Substitutions in a minibinder against a pyridoxamine 5'-phosphate oxidase family protein

The target is a pyridoxamine 5'-phosphate oxidase family protein from a Chloroflexota bacterium.

Target sequence: MSNRLATAKNIWVATVRPDGRPHLAPVWFVTANGHWYFVTDPKSVKARNLHSNSRMALSLEDGNDPLVVEGEASPVQPSVEVIRLFKEKYDWDITTDTQYSKVYEVRVSRHLMGKE

Starting binder: HIPRELRQLRLMDLFENLQDALDASENGSGEAERAARLFRAMMDGDISPAEAYRAVQAIAEAPDLSEEAREALDRLLDYLEEMMQ

Here is the predicted structure of the unmutated complex.
Amino acid sequence: MSNRLATAKNIWVATVRPDGRPHLAPVWFVTANGHWYFVTDPKSVKARNLHSNSRMALSLEDGNDPLVVEGEASPVQPSVEVIRLFKEKYDWDITTDTQYSKVYEVRVSRHLMGKE
Amino acid sequence: HIPRELRQLRLMDLFENLQDALDASENGSGEAERAARLFRAMMDGDISPAEAYRAVQAIAEAPDLSEEAREALDRLLDYLEEMMQ
Repeated sequence: MSNRLATAKNIWVATVRPDGRPHLAPVWFVTANGHWYFVTDPKSVKARNLHSNSRMALSLEDGNDPLVVEGEASPVQPSVEVIRLFKEKYDWDITTDTQYSKVYEVRVSRHLMGKE
Repeated sequence: HIPRELRQLRLMDLFENLQDALDASENGSGEAERAARLFRAMMDGDISPAEAYRAVQAIAEAPDLSEEAREALDRLLDYLEEMMQ
């Protein structure tokens, strides 16, 4: 596994509004067991988009060393491992956050560019 | 304990939610543009959280706001007030 996933601060997540307009937003993330995880506000635009259409894409920030995947994001209860990874990477205990309370698991369907 | 950099992502989420709620209302598109300019001004450091709070309060005084827009405004105002402390 590339060390860049442990150090990259954001991914950009592309979602689709119910009317078809695209939305793009940065999120904090971790990876575990071949899946990506991010946490956001359940009332955010991206969360509402994912409720109506779970299909999405994500990308790292640097287009000169790209990583782009397509997949589906589903809400999950985070495992102890995922909670620990967020604490380790961002010094953030996601279990105590009352606003950023929705955890998504991204199941990758296609690697479009780059390797982890 | 919220990491400092996460505050920026939260603020972005709150402003985007407000913009979408205002755009969805039939009379809210001008206020949605105003919200977008406020967010950019905050990120550029051109206005303080206190100045943003007052500007958002002015948006909240507009007539005929949808329930979704009022909720988005309330959540944004609450967060801006927290940043002022």

All structures, and all verdicts on whether binding rises, falls or holds, are computed rather than measured.

1. N17Y/A24E changes the binder's first helix, where N17 hydrogen-bonds to target R48 and A24 makes no lasting contact. Predicted affinity is higher, and this mutant becomes the reference. Y17 lies against target K43, S44 and V45, while E24 forms a salt bridge with R48. The ring probably adds buried surface as the acid takes over the arginine, though their contributions cannot be separated.

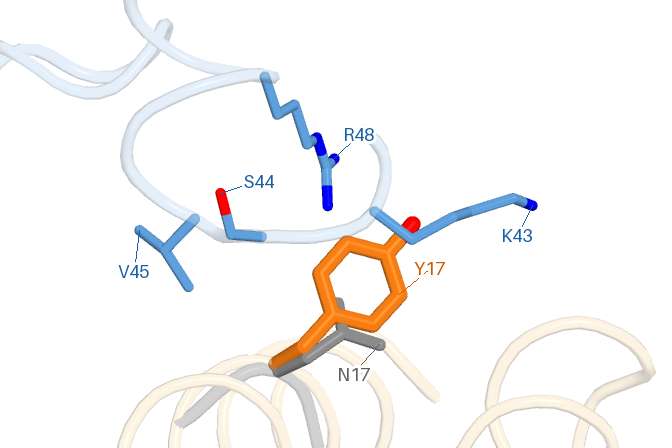
N17Y beside target K43, S44, V45 and R48, with the old side chain gray, the new one orange and target residues blue. The close-ups each come from a single predicted structure, whose polar contacts are dashed; the text follows the consensus of the predictions, so the two can differ.

2. In R10K/E16D, the original R10 pairs with target D97, hydrogen-bonds to Q99 and rests on Y100, and E16 hydrogen-bonds to target H23. The pair is predicted to be harmless but no improvement, so the reference stays. K10 keeps the salt bridge and D16 the hydrogen bond, which may offset lost contacts between the binder's N-terminus and target W28 and W92.

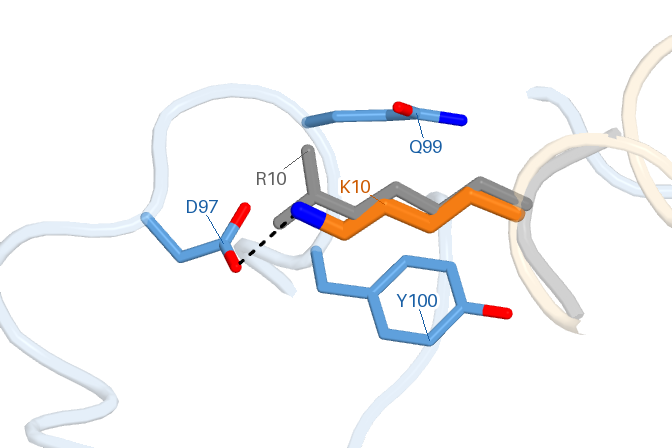
R10K with target D97, Q99 and Y100.

3. Y17L/Y79P replaces the ring covering target K43, S44 and V45, plus a fourth-helix tyrosine that grazes target Q99. Computed binding goes down. L17 only brushes the target, and P79 makes no lasting contact. Leucine seems a poor replacement for the broad ring, and proline may also disturb its helix.

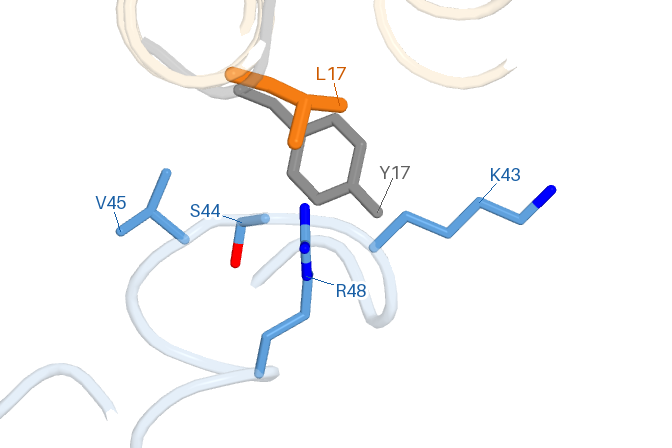
Y17L with target K43, S44, V45 and R48.

4. P3Y/D20Y alters a loop proline resting on target W28 and W92, and an aspartate that pairs with target R17 and touches V45. The mutant is much less likely to bind, by the model. Y3 loses both tryptophans, although binder I2 now reaches W28. Y20 keeps V45 but cannot form the salt bridge, a plausible part of the cost.

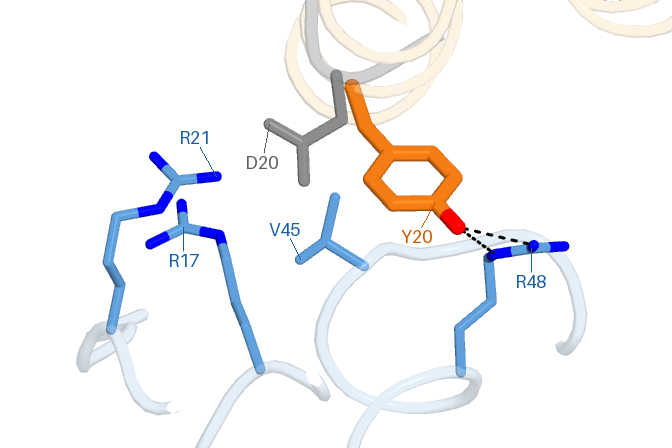
D20Y with target R17, R21, V45 and R48.

5. E5D/E24H changes E5, which lies against target W28, and E24, the partner of target R48. Predicted affinity is far lower. D5 still touches W28 and gains a salt bridge with target K9, but H24 makes no lasting contact. Losing the R48 pairing may matter, yet the contacts do not fully explain so large a drop.

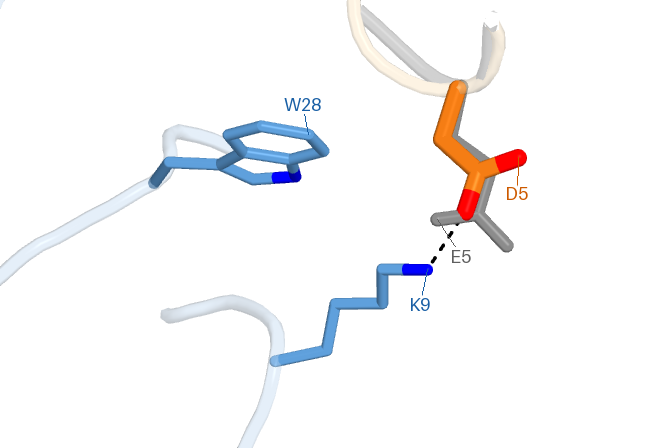
E5D with target K9 and W28.

6. Y17Q/D20E revisits the tyrosine over target K43, S44 and V45 and the aspartate paired with target R17. It is predicted to weaken binding. E20 preserves the salt bridge, and Q17 hydrogen-bonds to target D41 but no longer reaches V45. The new polar bond may not repay the loss of the ring, though the longer acid could also fit less well.

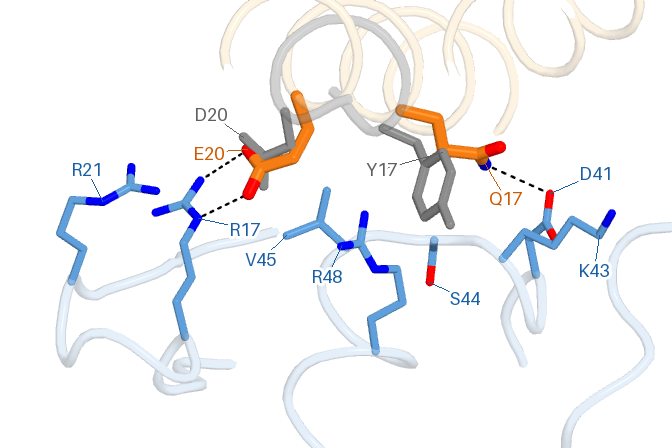
Y17Q/D20E with target R17, D41, K43, S44, V45 and R48.

7. Y17I/R75K replaces the same tyrosine along with fourth-helix R75, which pairs with target D41 and hydrogen-bonds to the backbone of K43. Computed binding falls sharply. I17 keeps K43 and S44, but K75 hardly reaches the target, and binder E71 loses its salt bridge with K43. Arginine's reach and branched, hydrogen-bonding tip seem useful here, although the missing ring may share the blame.

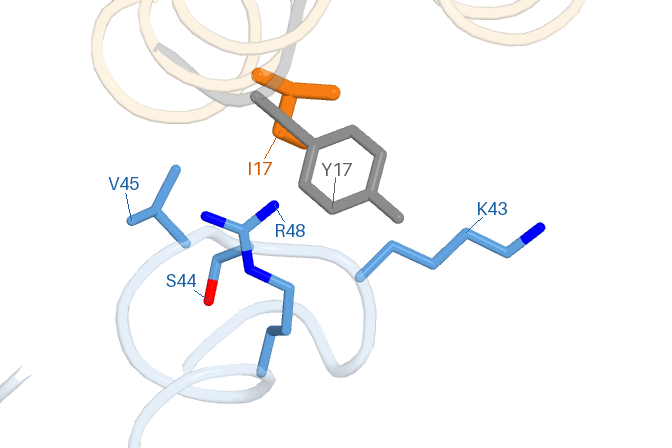
Y17I with target K43, S44, V45 and R48.

8. Before L9M/E68K, L9 sits against target P26 and W28 with a backbone hydrogen bond to Y100, and E68 skims target R48. The change is predicted to be harmful. M9 keeps those contacts and adds V27, whereas K68 puts a positive charge near R48. Repulsion is a likely cause, and binder D13 also loses its hydrogen bond to target T40.

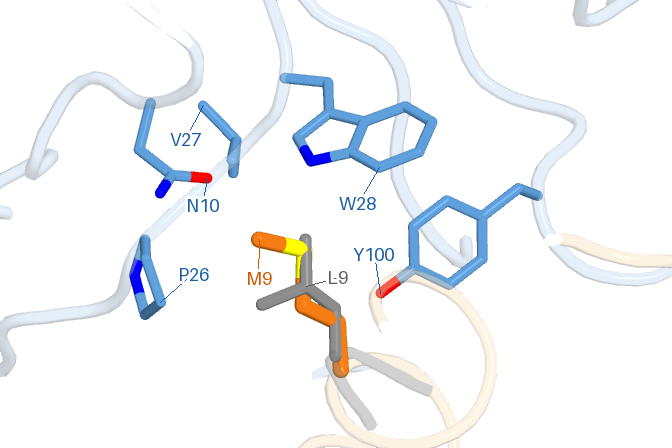
L9M with target N10, P26, V27, W28 and Y100.

9. E5D/R10S shortens the glutamate on target W28 and the arginine engaging target D97, Q99 and Y100. Predicted affinity is much lower. D5 again pairs with target K9, while S10 retains only Y100. The lost D97 salt bridge is a natural suspect, but E5D has now appeared in two large drops and cannot be cleared.

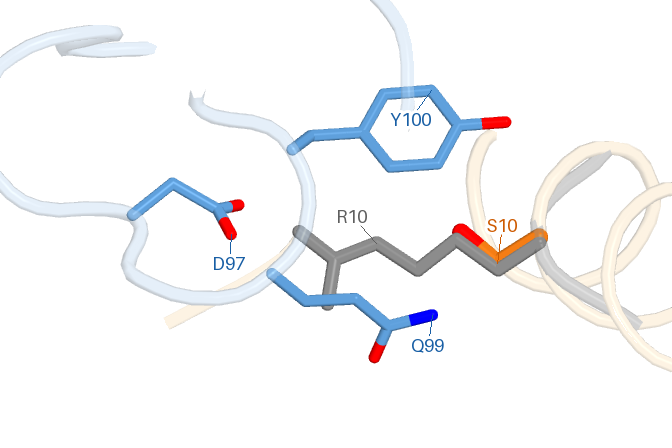
R10S with target D97, Q99 and Y100.

10. D13Y/Y17H changes D13, which hydrogen-bonds to target T40 and Y100, touches S44 and pairs with K46, together with Y17 on the neighboring patch. By the model, this mutant is far less likely to bind. It cannot be placed reliably, so its contacts are unknown. A bulky ring probably cannot fit or satisfy the polar site that aspartate occupies.

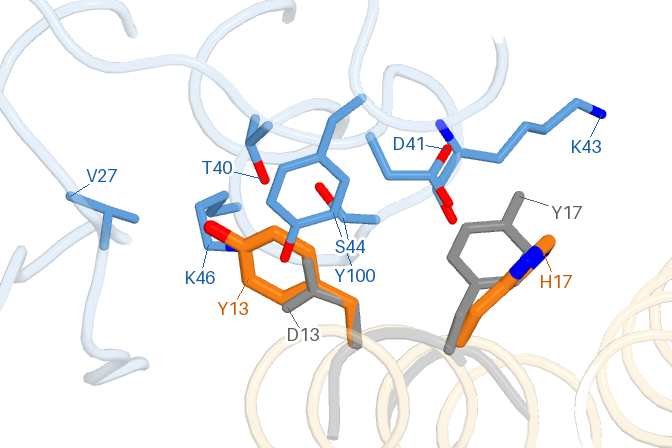
D13Y/Y17H laid onto the reference pose, with target T40, K43, S44, K46 and Y100.

11. M12Y/D20Q replaces the methionine against target A25 and P26 and the acid paired with target R17. Computed binding goes down steeply. Y12 touches only P26, Q20 trades the salt bridge for a hydrogen bond, and binder Y17 slips off target S44 and V45. Either the missing charge or the stiffer side chain at 12 could be responsible.

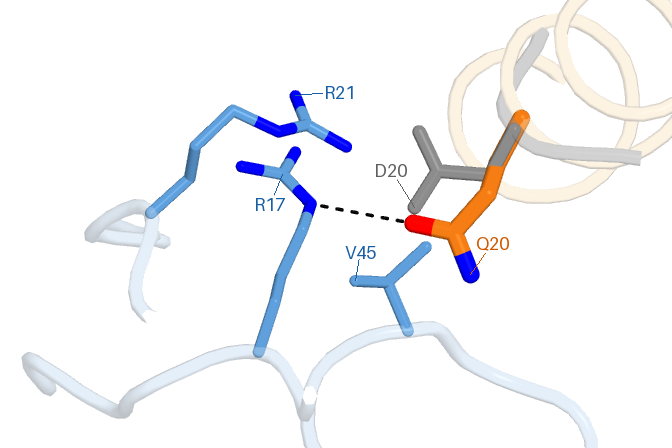
D20Q with target R17, R21 and V45.

12. E16F/D20L puts hydrophobic residues in place of the acids that bond to target H23 and R17. It is predicted to weaken binding greatly. F16 rests against target H23 and A25, and L20 against V45, but both polar bonds are gone. Nonpolar contact apparently cannot replace them along this stretch.

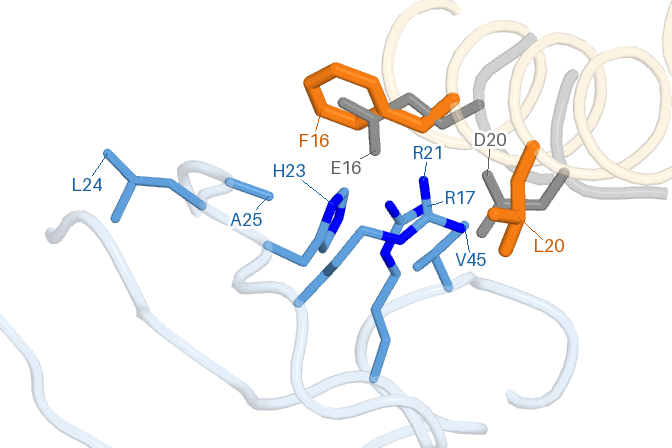
E16F/D20L with target R17, H23, A25 and V45.

13. D13F/R75Y swaps out the aspartate bonded to target T40, K46 and Y100 and the arginine holding target D41 and K43. Predicted affinity is far lower, and the model finds no dependable arrangement for the complex. Both aromatic substitutions at 13 have now given this result, suggesting a need for a small acid, though neither is tested alone.

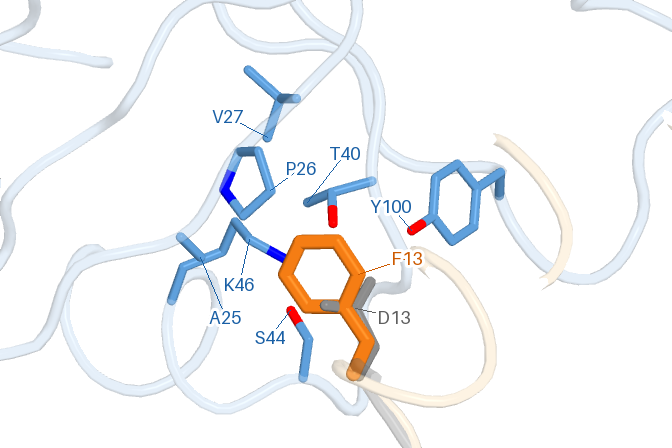
D13F laid onto the reference pose, with target T40, S44, K46 and Y100.

14. E24L/Y79T changes the partner of target R48 and the tyrosine grazing target Q99. The pair is predicted to be harmful. Neither new residue keeps a lasting hold on the target. The lost salt bridge may contribute, as may threonine's small size and modest helix preference.

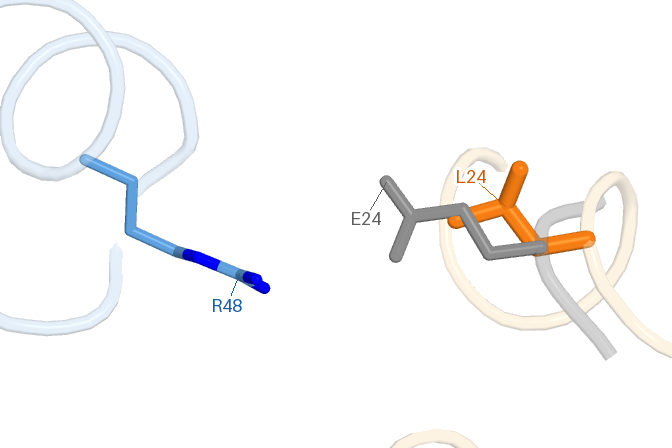
E24L with target R48.

15. R10K/Y79F alters the arginine on target D97, Q99 and Y100 and the tyrosine just reaching Q99. Computed binding goes up, making this the new reference. K10 gives up the Q99 hydrogen bond but keeps the salt bridge, and F79 settles more firmly against Q99. Since R10K brought no gain in mutant 2, the phenylalanine may be what helps, but E16D could have masked a benefit there.

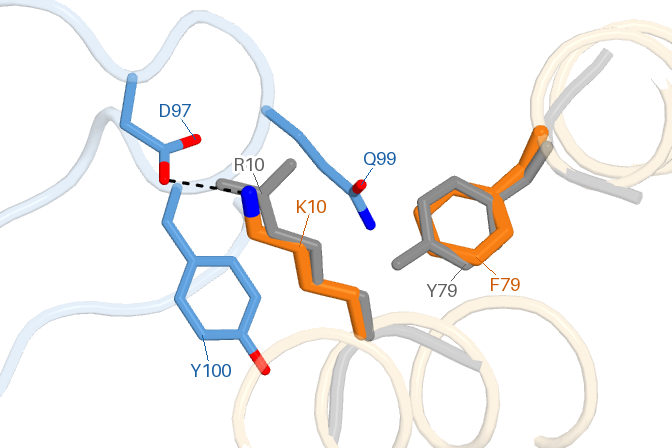
R10K/Y79F with target D97, Q99 and Y100.

16. K10E/E68D changes the lysine paired with target D97 and E68, which in this reference pairs with target R48. It is predicted to be very harmful. Both salt bridges vanish, E10 sits near the like-charged target D41, and binder F79 leaves Q99. An acid at 10 probably conflicts with this acidic part of the target, while D68 seems too short to reach R48.

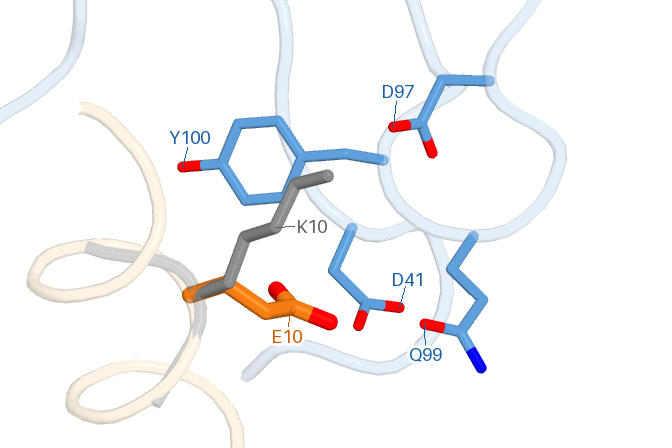
K10E with target D41, D97, Q99 and Y100.

17. L14K/E24Q replaces a leucine brushing target D41 and Q99 and the glutamate paired with target R48. Predicted affinity is about the same, and the reference is retained. K14 pairs with D41 and hydrogen-bonds to Q99, while both Q24 and binder E68 lack a salt bridge to R48. Gains and losses may simply cancel.

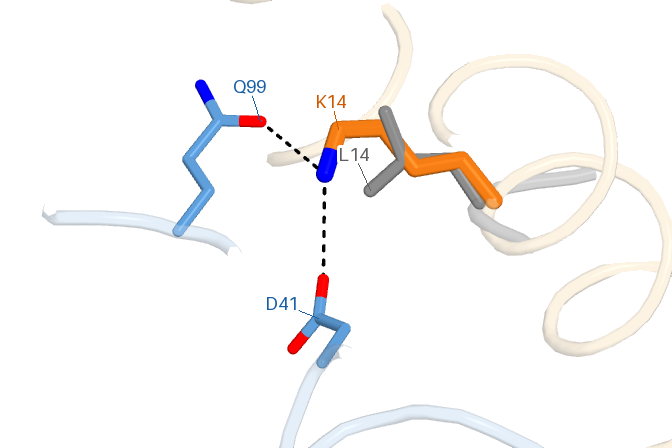
L14K with target D41 and Q99.

18. A21L/L38I changes residues in the first and second helices, neither in lasting contact with the target. The pair is predicted to be helpful and becomes the reference. L21 only grazes target R48, I38 stays off the interface, and binder E68 loses its salt bridge. These contacts do not explain the gain.

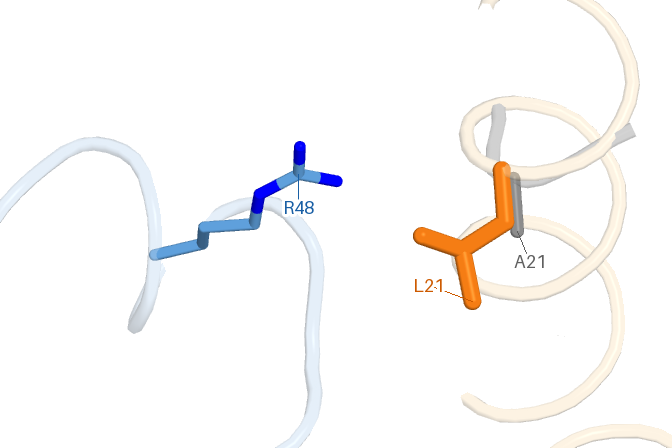
A21L with target R48.

The best design is mutant 18, carrying R10K/N17Y/A21L/A24E/L38I/Y79F. Its predicted affinity is far higher than that of the starting binder, and its interface is modelled with confidence.

Final binder: HIPRELRQLKLMDLFEYLQDLLDESENGSGEAERAARIFRAMMDGDISPAEAYRAVQAIAEAPDLSEEAREALDRLLDFLEEMMQ

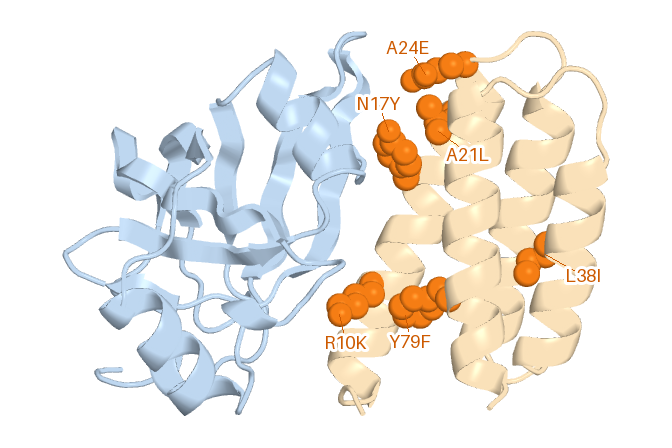
The final complex, with the target pale blue, the binder pale orange and side chains that differ from the start as orange spheres.

The predictions favor a first helix that is hydrophobic at one end and matches the target's charges further along. Binder L6, L9 and M12 cover the target patch formed by P26, V27, W28, W92 and Y100. Position 10 suits lysine or arginine for target D97, position 13 aspartate for T40, K46 and Y100, and position 17 tyrosine over K43 and S44. Acids at 16, 20 and 24 meet target H23, R17 and R48, although the last appears dispensable when K14 is present. On the fourth helix, E71 and R75 pair with target K43 and D41, and phenylalanine is favored at 79.

Because substitutions come in pairs, the warnings are inferences too. The predictions argue against rings at 13, uncharged residues at 20, smaller residues at 17, serine or an acid at 10, a positive charge at 68 beside target R48, and replacing R75.